# A nanobody interface with a MarR-family regulator

## The starting interface

The starting design was a nanobody whose CDR3 lay across a helical surface and an adjoining acidic loop of its target, a MarR-family DNA-binding transcriptional regulator from Alphaproteobacteria. All structures and binding effects described here were computed, not measured. Residues are numbered sequentially along each chain, not by an antibody scheme.

Target sequence: MSTNGTRSPRTGLVMVDSQALRLSQAIARYQTRQVVWLIEGLAARGFADLTPAHVAFVSVLDCDDNFASEVARRLNLSRQAVHKTVRELSALGYIETLENKAKRNSRIIQITEHGEELIAQARQMYAELDREMQAKLGASEIDKIIAFLDEEKEEQG

Starting nanobody: EVQLAESGGGLVEPGGSLRLSCAASGRTRHAYLMGWGRQAPGKQRELVATITRKGITDYVDSVKGRFTISRDNAKNTVYLQMNSLKPEDTAVYYCNAKLMVRMSDSKDSWGQGTQVTVSS

The predicted pose of the binder on its target:
């Protein structure tokens, strides 16, 4: 079968099939569904008013000190967008900011005790999915997927 | 960072008791699970008892009913009461703290260990 793509009658373009593209789109849709599921479950557990932007922000924070410039870089966000998210998460009580004595005009972001409780509940929700995912895919296959995705993310040292 | 300091080990006869203590210092609020592991000569280290911040405990079968883990949150101290000790309980006992690193990641912190020897 040599029909690995379909030529468009209007433009003459060839539309090739790709497993990598299908995987990329499936991961994006899966992540979107999981973020919605997580936000709804956390709201039911008393952690209301989260948005997908809040989830993304919290997901890149370390438990120690975080620098706003590094968070902005990790998320590919403007400093303005980071400041907005910091204000919102601070108002909800999940993070706090401190002055960076080593660098002026830089703020240190720390997760609060309430923010740690949020993360603990999020982890518990994901752990409840483990049995279903393992039954569908197998634990070793899940580990292979994680290793593959981590390798694509990491730079050579 | 969390620092862990164990004490209370020693030599005891079979059937005897010991109480181990682990003083935790540093950023202890990041430690969502505390516990005790042990490593006998020539064996891999195993966790034998764990306790959450809220006091929920778990034990391996070989120590259930004999060991009791507890904590004093005001002192940041975790205890292991070991009763009815057997020669197979002989090991170096290590305090463990499991620390949140970020949303999906954790790391273990271990103390230096305290020797427990059960022999006649």
């Amino acid at each position: 079968m040599s029909t690995n793509g379909t030529r468009s009658p209007r433009t003459g373009l060839v539309m090739v099939d790709s497993q990598a593209l299908r995987l990329s789109q499936a991961i994006a849709r899966y992540q979107t569904r999981q973020v919605v599921w997580l936000i709804e479950g956390l709201a039911a557990r008393g952690f209301a008013d989260l948005t997908p932007a809040h989830v993304a922000f919290v997901s890149v924070l370390d438990c120690d000190d975080n620098f706003a410039s590094e968070v902005a870089r990790r998320l590919n966000l403007s400093r303005q967008a980071v400041h907005k998210t910091v204000r919102e998460l601070s108002a909800l009580g999940y993070i706090e900011t401190l002055e960076n004595k080593a660098k002026r005009n830089s703020r240190i972001i720390q997760i609060t005790e309430h923010g740690e409780e949020l993360i603990a509940q999020a982890r518990q929700m994901y752990a409840e999915l483990d049995r279903e995912m393992q039954a569908k895919l197998g634990a070793s296959e899940i580990d292979k997927i994680i290793a593959f995705l981590d390798e694509e993310k990491e730079e050579q040292g | 960072e969390v620092q862990l300091a164990e004490s209370g080990g020693g030599l005891v006869e079979p059937g005897g008791s010991l109480r181990l203590s682990c003083a935790a210092s540093g950023r202890t609020r990041h430690a969502y699970l505390m516990g005790w592991g042990r490593q006998a000569p020539g064996k891999q280290r195993e966790l034998v008892a764990t306790i959450t911040r809220k006091g929920i405990t778990d034990y391996v079968d070989s120590v259930k009913g004999r060991f009791t883990i507890s904590r004093d949150n005001a002192k940041n101290t975790v205890y292991l009461q070991m009763n009815s000790l057997k020669p197979e309980d002989t090991a170096v006992y290590y305090c463990n703290a499991k620390l949140m690193v970020r949303m999906s990641d954790s790391k273990d912190s271990w103390g230096q260990g305290t020797q427990v020897t059960v022999s006649s």

In CDR3, Met100 rested on target Ile111, Glu116 and Ile119, and Met103 on target Ser59. Val101 made a backbone hydrogen bond with target Cys63, Arg102 formed a salt bridge with target Asp62, and several CDR3 residues hydrogen-bonded to target Arg123. Alongside, Arg27 of CDR1 paired with target Asp64 and Asp65, while His30 of CDR1 and Arg53 of CDR2 engaged target Glu116.

Each design altered the nanobody and was compared with the parent sequence, the best found up to that point.

## CDR3 and the neighbouring CDR1

Per the model, Met100→Trp with Ser104→Ala, both in CDR3, probably enhanced recognition of the target. Tryptophan kept methionine's contacts with target Ile111, Glu116 and Ile119 and added Cys63, while position 104 only grazed target Arg123 before and after. The broad indole plausibly covered this partly hydrophobic patch better, although neither change was tested alone. This design became the parent sequence.

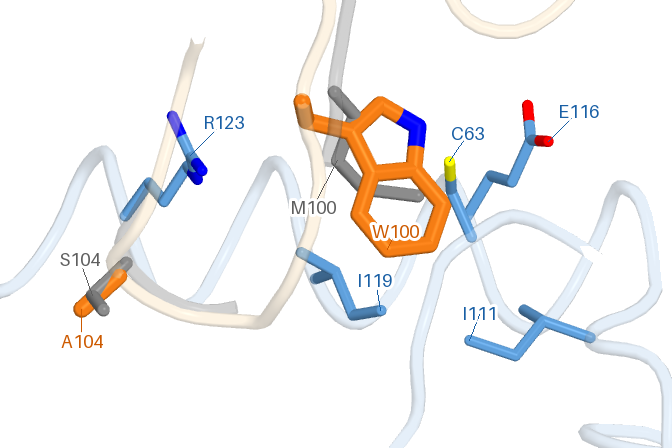
Met100→Trp and Ser104→Ala near target Cys63, Ile111, Glu116, Ile119 and Arg123, with old side chains gray, new ones orange and target residues blue. These views use one predicted model apiece and draw its polar contacts as dashes; only those that persist from model to model count as bonds in the text.

As for Arg29→Thr in CDR1 with Arg102→Tyr in CDR3, predicted binding ended up far worse, and the nanobody could not be placed reliably. Arg29 had been peripheral, whereas Arg102 had lain against target Asp62 and paired with its charge. Tyrosine cannot form that salt bridge, making it the likelier cause.

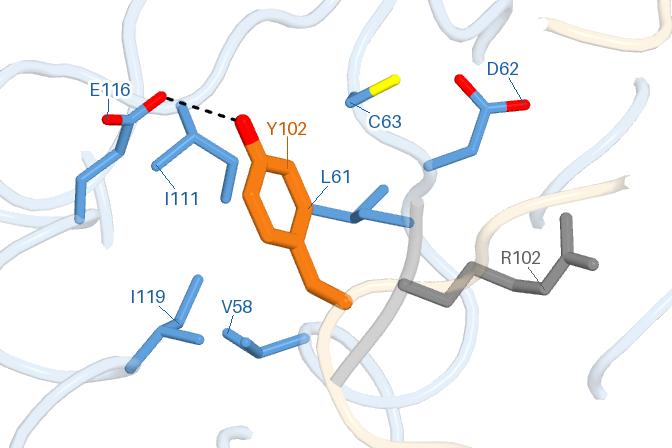
Arg102→Tyr near target Leu61, Asp62 and Cys63.

Computed against the parent sequence, the CDR1 changes Arg29→His, His30→Tyr and Tyr32→Leu were negative for binding. Tyr30 kept histidine's contact and backbone hydrogen bond with target Cys63 and also leaned on Glu116, while positions 29 and 32 stayed marginal. Binder Arg53, however, lost its salt bridge to target Glu116, perhaps because the altered CDR1 disturbed the approach to that carboxylate.

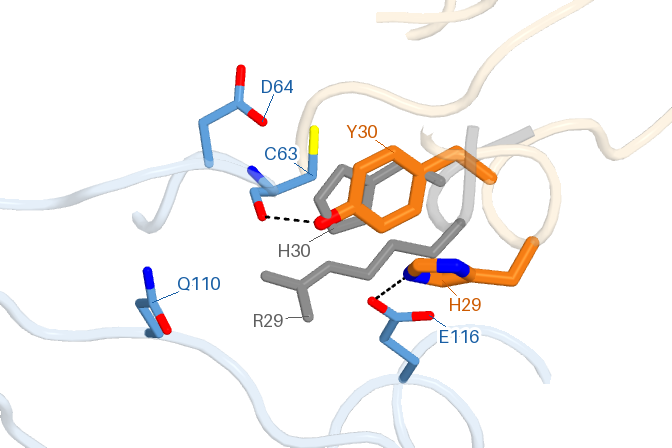
His30→Tyr and Arg29→His near target Cys63, Asp64, Gln110 and Glu116.

Trp100→Leu, Met103→Leu and Asp105→Glu in CDR3 probably left recognition intact, according to the model. Leu100 gave up target Ile111 but held Cys63, Glu116 and Ile119; Leu103 gave up target Val58 and Ala122 but held Ser59 and Ile119. The backbone hydrogen bonds from positions 103 and 105 to target Arg123 survived. Preserving hydrophobicity and charge apparently sufficed, but without a gain the parent sequence was retained.

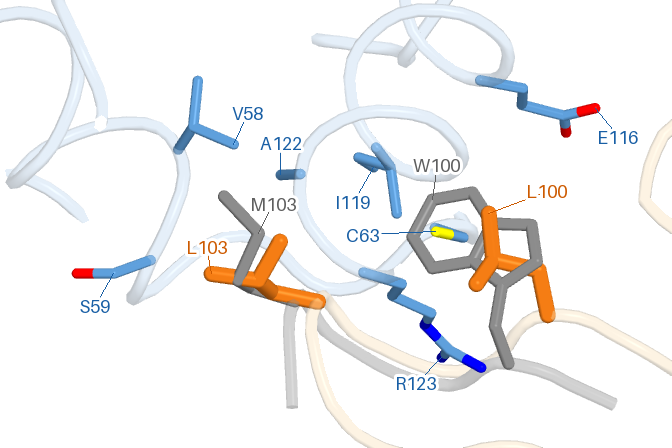
Met103→Leu and Trp100→Leu near target Val58, Ser59, Cys63, Ile119 and Ala122.

With Tyr32→Arg in CDR1 and Asp105→Phe in CDR3, the nanobody was predicted to bind far worse and found no dependable position on the target. Tyr32 had brushed target Arg123, and Asp105 had made a backbone hydrogen bond with it. Adding a positive charge and removing a negative one beside this arginine may have made the approach repulsive.

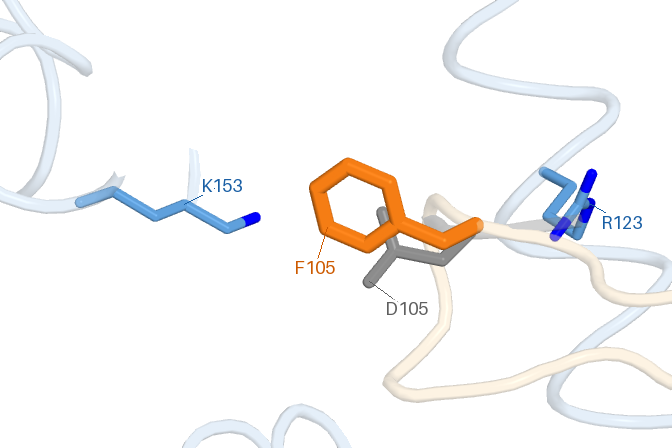
Asp105→Phe near target Arg123 and Lys153.

The computed outcome of Arg102→Asn with Ser106→Arg, both in CDR3, was negative for binding. Asn102 kept the backbone hydrogen bond to target Arg123 but, being short and neutral, lost both the packing and the salt bridge at target Asp62. Arg106 forfeited serine's hydrogen bond to target Arg123 and brought a like charge near it. Either loss could explain the decline.

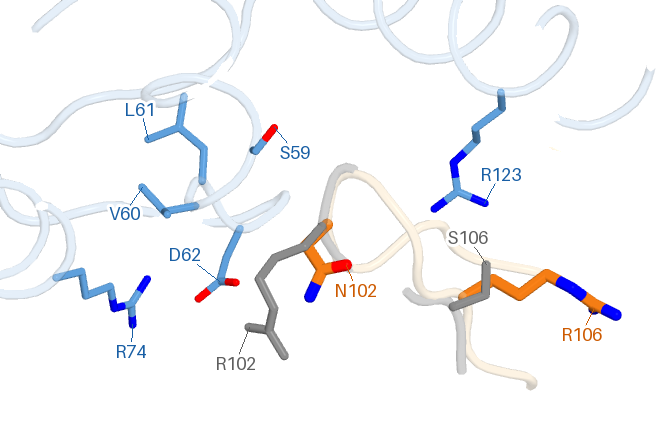
Arg102→Asn and Ser106→Arg near target Asp62, Arg74 and Arg123.

## The hydrophobic patch and the acidic loop

In the model, Trp100→Asn alone probably impaired recognition severely, leaving no trustworthy binding arrangement. Tryptophan had spanned target Cys63, Ile111, Glu116 and Ile119. Since methionine and leucine had both supported a complex, the position appeared to need a sizeable nonpolar side chain, which a small polar amide could not replace.

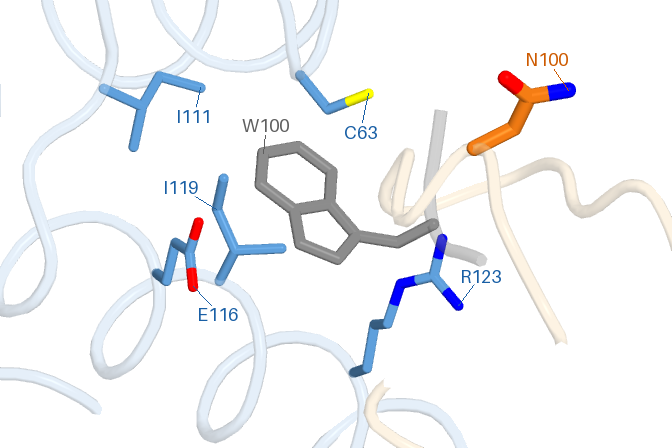
Trp100→Asn, with the variant laid onto the earlier design's pose, near target Cys63, Ile111, Glu116 and Ile119.

As for Ala104→Leu with Asp105→Gly in CDR3, expected binding fell sharply, and the complex was no longer predicted with confidence. Ala104 had only skirted target Arg123, while Asp105 had shared a backbone hydrogen bond with it. Glycine may have loosened the loop as well as removing a complementary charge, or leucine may have crowded it.

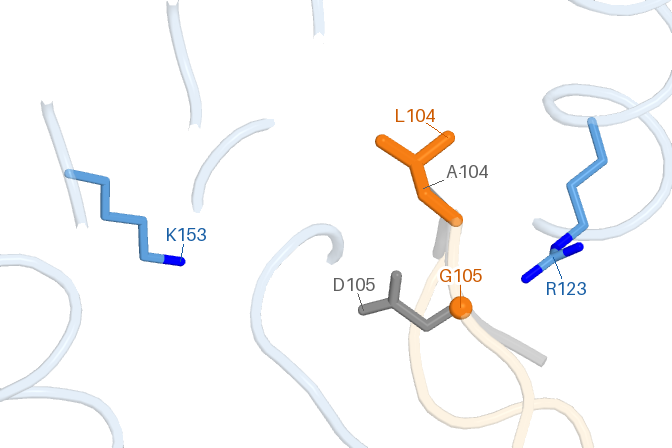
Ala104→Leu and Asp105→Gly near target Arg123 and Lys153.

Relative to the parent sequence, Arg27→Ser with Tyr32→Ser in CDR1 was computed to weaken binding. Arg27 had rested against target Asp64 in a salt bridge and Tyr32 had lightly touched target Arg123, but neither serine kept a lasting contact. Binder Arg53 also lost its pairing with target Glu116. Short, neutral side chains presumably lacked the reach and charge to hold this flank.

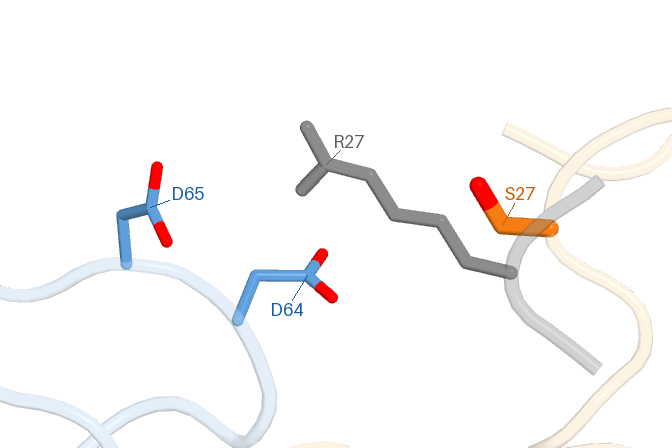
Arg27→Ser near target Asp64 and Asp65.

Per the model, His30→Tyr in CDR1, with Val101→Phe and Ser106→Leu in CDR3, probably left recognition about as it was. Positions 30 and 101 lost their hydrogen bonds to the target Cys63 backbone: Tyr30 lay against target Cys63 and Asp64, and Phe101 against Asp62. Leu106 exchanged a hydrogen bond to target Arg123 for packing.

Elsewhere, binder Lys54 paired with target Glu113, and binder Leu99 and Trp100 reached target Cys63 and Leu61, respectively. Binder Arg102 lost its packing against target Asp62 and its bond to Arg123, and binder Met103 left target Ile119. Gains and losses seemingly cancelled, and the parent sequence stayed.

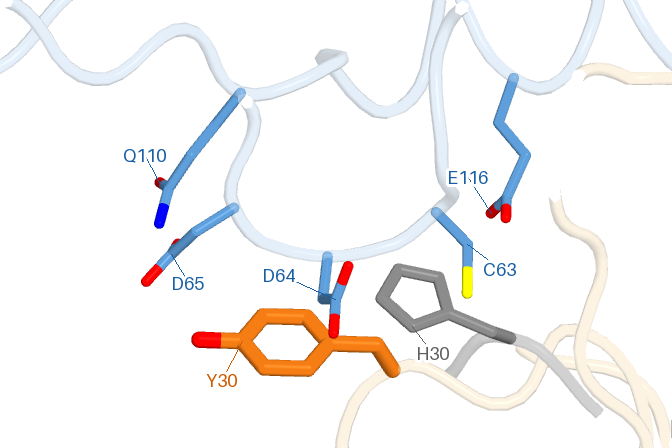
His30→Tyr near target Cys63, Asp64, Asp65 and Glu116.

With Leu99→Ile, Val101→Ile and Met103→Leu in CDR3, the nanobody ended up binding better in the prediction. Position 99 still made no consistent contact, and Ile101 kept the backbone bond to target Cys63. Leu103 retained target Ser59, Ile119 and the bond to Arg123 while releasing Val58 and Ala122. These contacts did not explain the gain, though branched side chains may have steadied the loop. All three changes were carried forward.

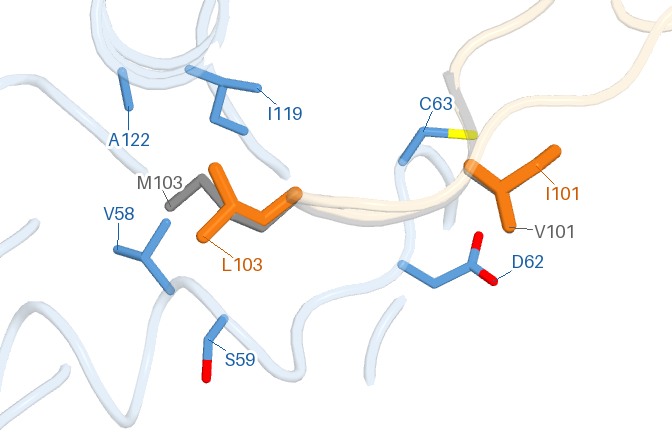
Met103→Leu and Val101→Ile near target Val58, Ser59, Cys63, Ile119 and Ala122.

The computed result for His30→Phe in CDR1, with Trp100→Met and Leu103→Arg in CDR3, was strongly negative for binding, and no reliable complex emerged. Phenylalanine could not reproduce histidine's hydrogen bonds to target Cys63 and Asp64, and methionine offered less surface than tryptophan. Arg103 put a charge where leucine had met target Ser59 and Ile119, near Arg123. The three effects could not be separated.

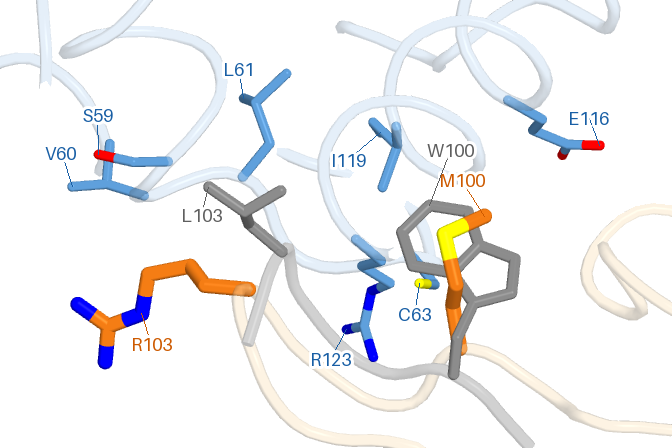
Leu103→Arg and Trp100→Met near target Ser59, Cys63, Ile119 and Arg123.

## CDR2 and the surroundings of target Arg123

According to the model, Lys54→Glu alone, in CDR2, probably enhanced recognition. Neither residue made a persistent target contact, but binder Tyr32 gained a hydrogen bond to target Arg123. The benefit therefore seemed indirect, perhaps a shift in loop position or charge balance. This design became the parent sequence.

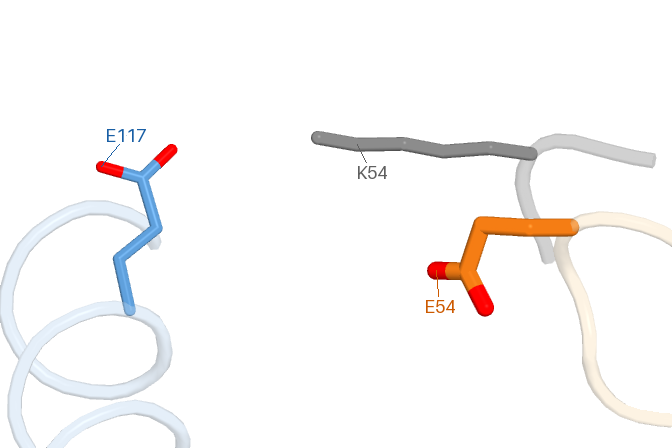
Lys54→Glu with target Glu117.

As for Arg27→Met and Tyr32→Val in CDR1, with Leu103→Phe in CDR3, predicted binding ended up worse. Met27 lost the salt bridge to target Asp64, and Val32 the hydrogen bond to target Arg123. Phe103 added target Ala122 to leucine's contacts with Ser59 and Ile119, but this apparently did not offset the polar losses.

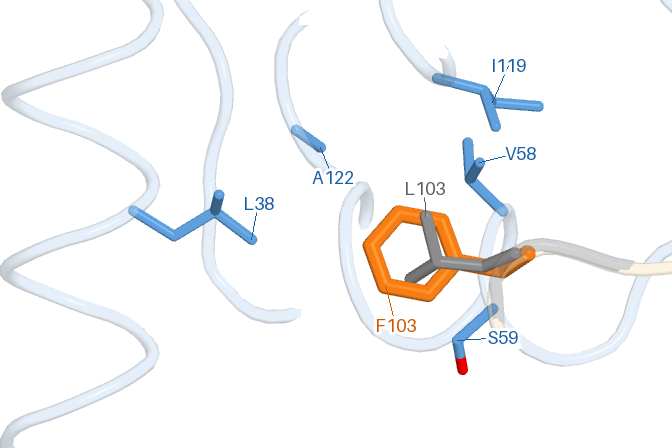
Leu103→Phe near target Val58, Ser59, Ile119 and Ala122.

Computed against the parent sequence, His30→Met in CDR1 with Arg102→Phe in CDR3 was markedly negative for binding, leaving the nanobody's placement uncertain. His30 had hydrogen-bonded to target Cys63 and Asp64, while Arg102 had lain along target Leu61 and paired with Asp62. Two nonpolar replacements probably left this acidic loop short of partners.

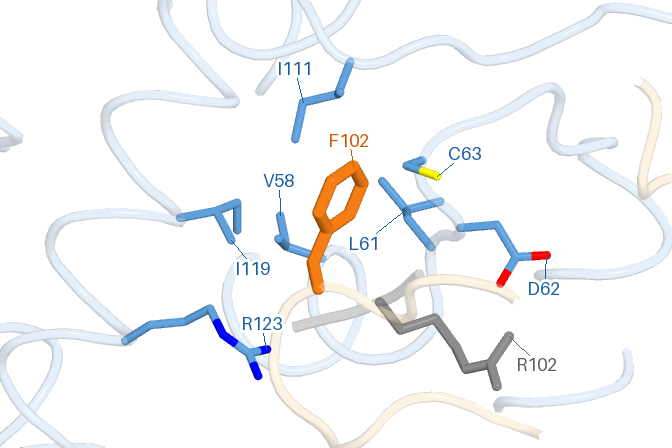
Arg102→Phe near target Leu61, Asp62, Cys63 and Arg123.

Per the model, Tyr32→Val with Leu103→Phe, this time keeping Arg27, probably impaired recognition. Phe103 again reached target Ala122, but Val32 could only brush target Arg123, and binder His30 lost its hydrogen bonds to target Cys63 and Asp64. The pair was thus unfavorable even without the change at position 27, possibly because it shifted CDR1.

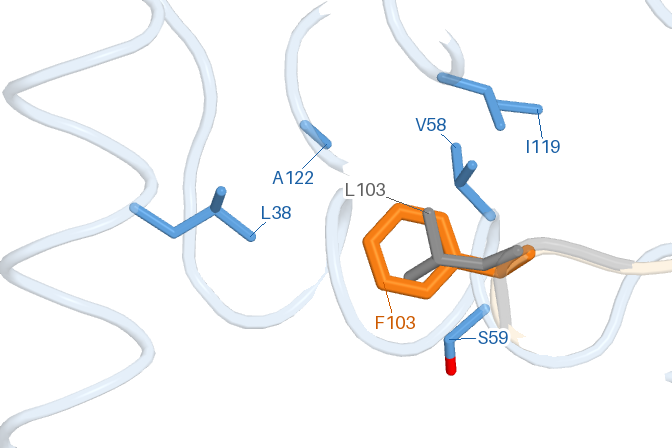
Leu103→Phe near target Leu38, Val58, Ser59, Ile119 and Ala122.

With Ile101→Lys and Ala104→Trp in CDR3, the nanobody was expected to bind far worse. Lys101 kept the backbone bond to target Cys63, packed against that residue and gained a salt bridge to target Asp64, while Trp104 only skimmed target Ser59 and Arg123. However, binder Arg102 now lay near the like-charged target Arg74, and binder Tyr32 lost its bond to target Arg123. The extra salt bridge apparently could not compensate for this disturbance.

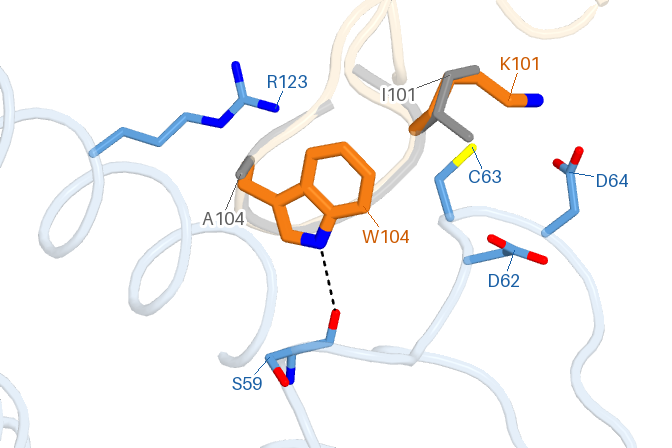
Ile101→Lys and Ala104→Trp near target Ser59, Cys63, Asp64 and Arg123.

The computed outcome of Arg29→Trp and Tyr32→Leu in CDR1, with Asp105→Asn in CDR3, was negative for binding. Arg29 had by now formed a salt bridge with target Glu116, which tryptophan reduced to a hydrogen bond. Positions 32 and 105 both lost their bonds to target Arg123. Binder His30 gained contact with target Glu116 but lost its bonds to Cys63 and Asp64, and binder Leu103 left target Ile119, suggesting a broadly loosened interface.

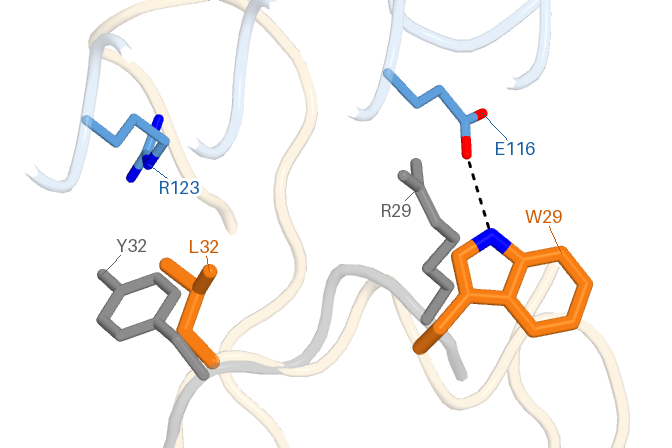
Arg29→Trp and Tyr32→Leu near target Glu116 and Arg123, with the old binder laid onto the new pose.

## What the target wants from a binder

The best design overall carried Lys54→Glu, Leu99→Ile, Met100→Trp, Val101→Ile, Met103→Leu and Ser104→Ala. It was predicted to bind far better than the starting nanobody, although its modelled interface was only moderately confident.

Final nanobody: EVQLAESGGGLVEPGGSLRLSCAASGRTRHAYLMGWGRQAPGKQRELVATITREGITDYVDSVKGRFTISRDNAKNTVYLQMNSLKPEDTAVYYCNAKIWIRLADSKDSWGQGTQVTVSS

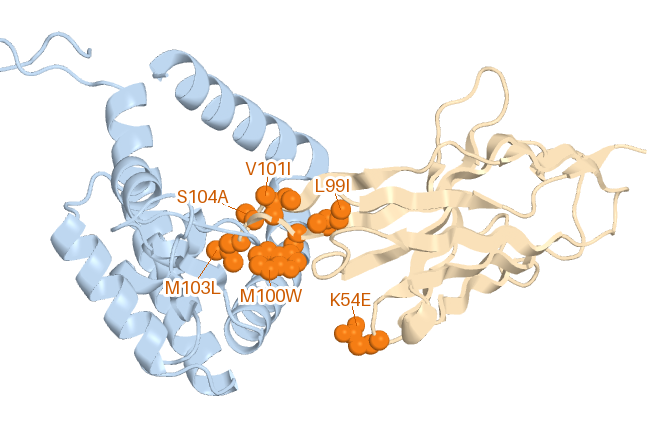
The final complex, with the target pale blue, the binder pale orange and side chains that differ from the start as orange spheres.

The predictions favored a hydrophobic CDR3 core: a sizeable nonpolar residue at binder position 100, with tryptophan covering target Cys63, Ile111, Glu116 and Ile119, and leucine or methionine at 103 against target Ser59 and Ile119. Isoleucine at binder position 101 preserved the backbone pairing with target Cys63.

Around this core they favored complementary polar groups: binder Arg102 for target Asp62, Arg27 for target Asp64, Arg29 for target Glu116, and His30 for target Cys63 and Asp64. Target Arg123 was best served by the CDR3 backbone, binder Tyr32 and Ser106, and an acidic residue at 105. Away from direct contact, glutamate was preferred to lysine at binder position 54.

The predictions argued against a small polar residue at binder position 100, loss of Arg102 or Tyr32, bulk at 104, and new positive charge near target Arg123. Only the first of these was tested alone; the others were inferred from combined changes.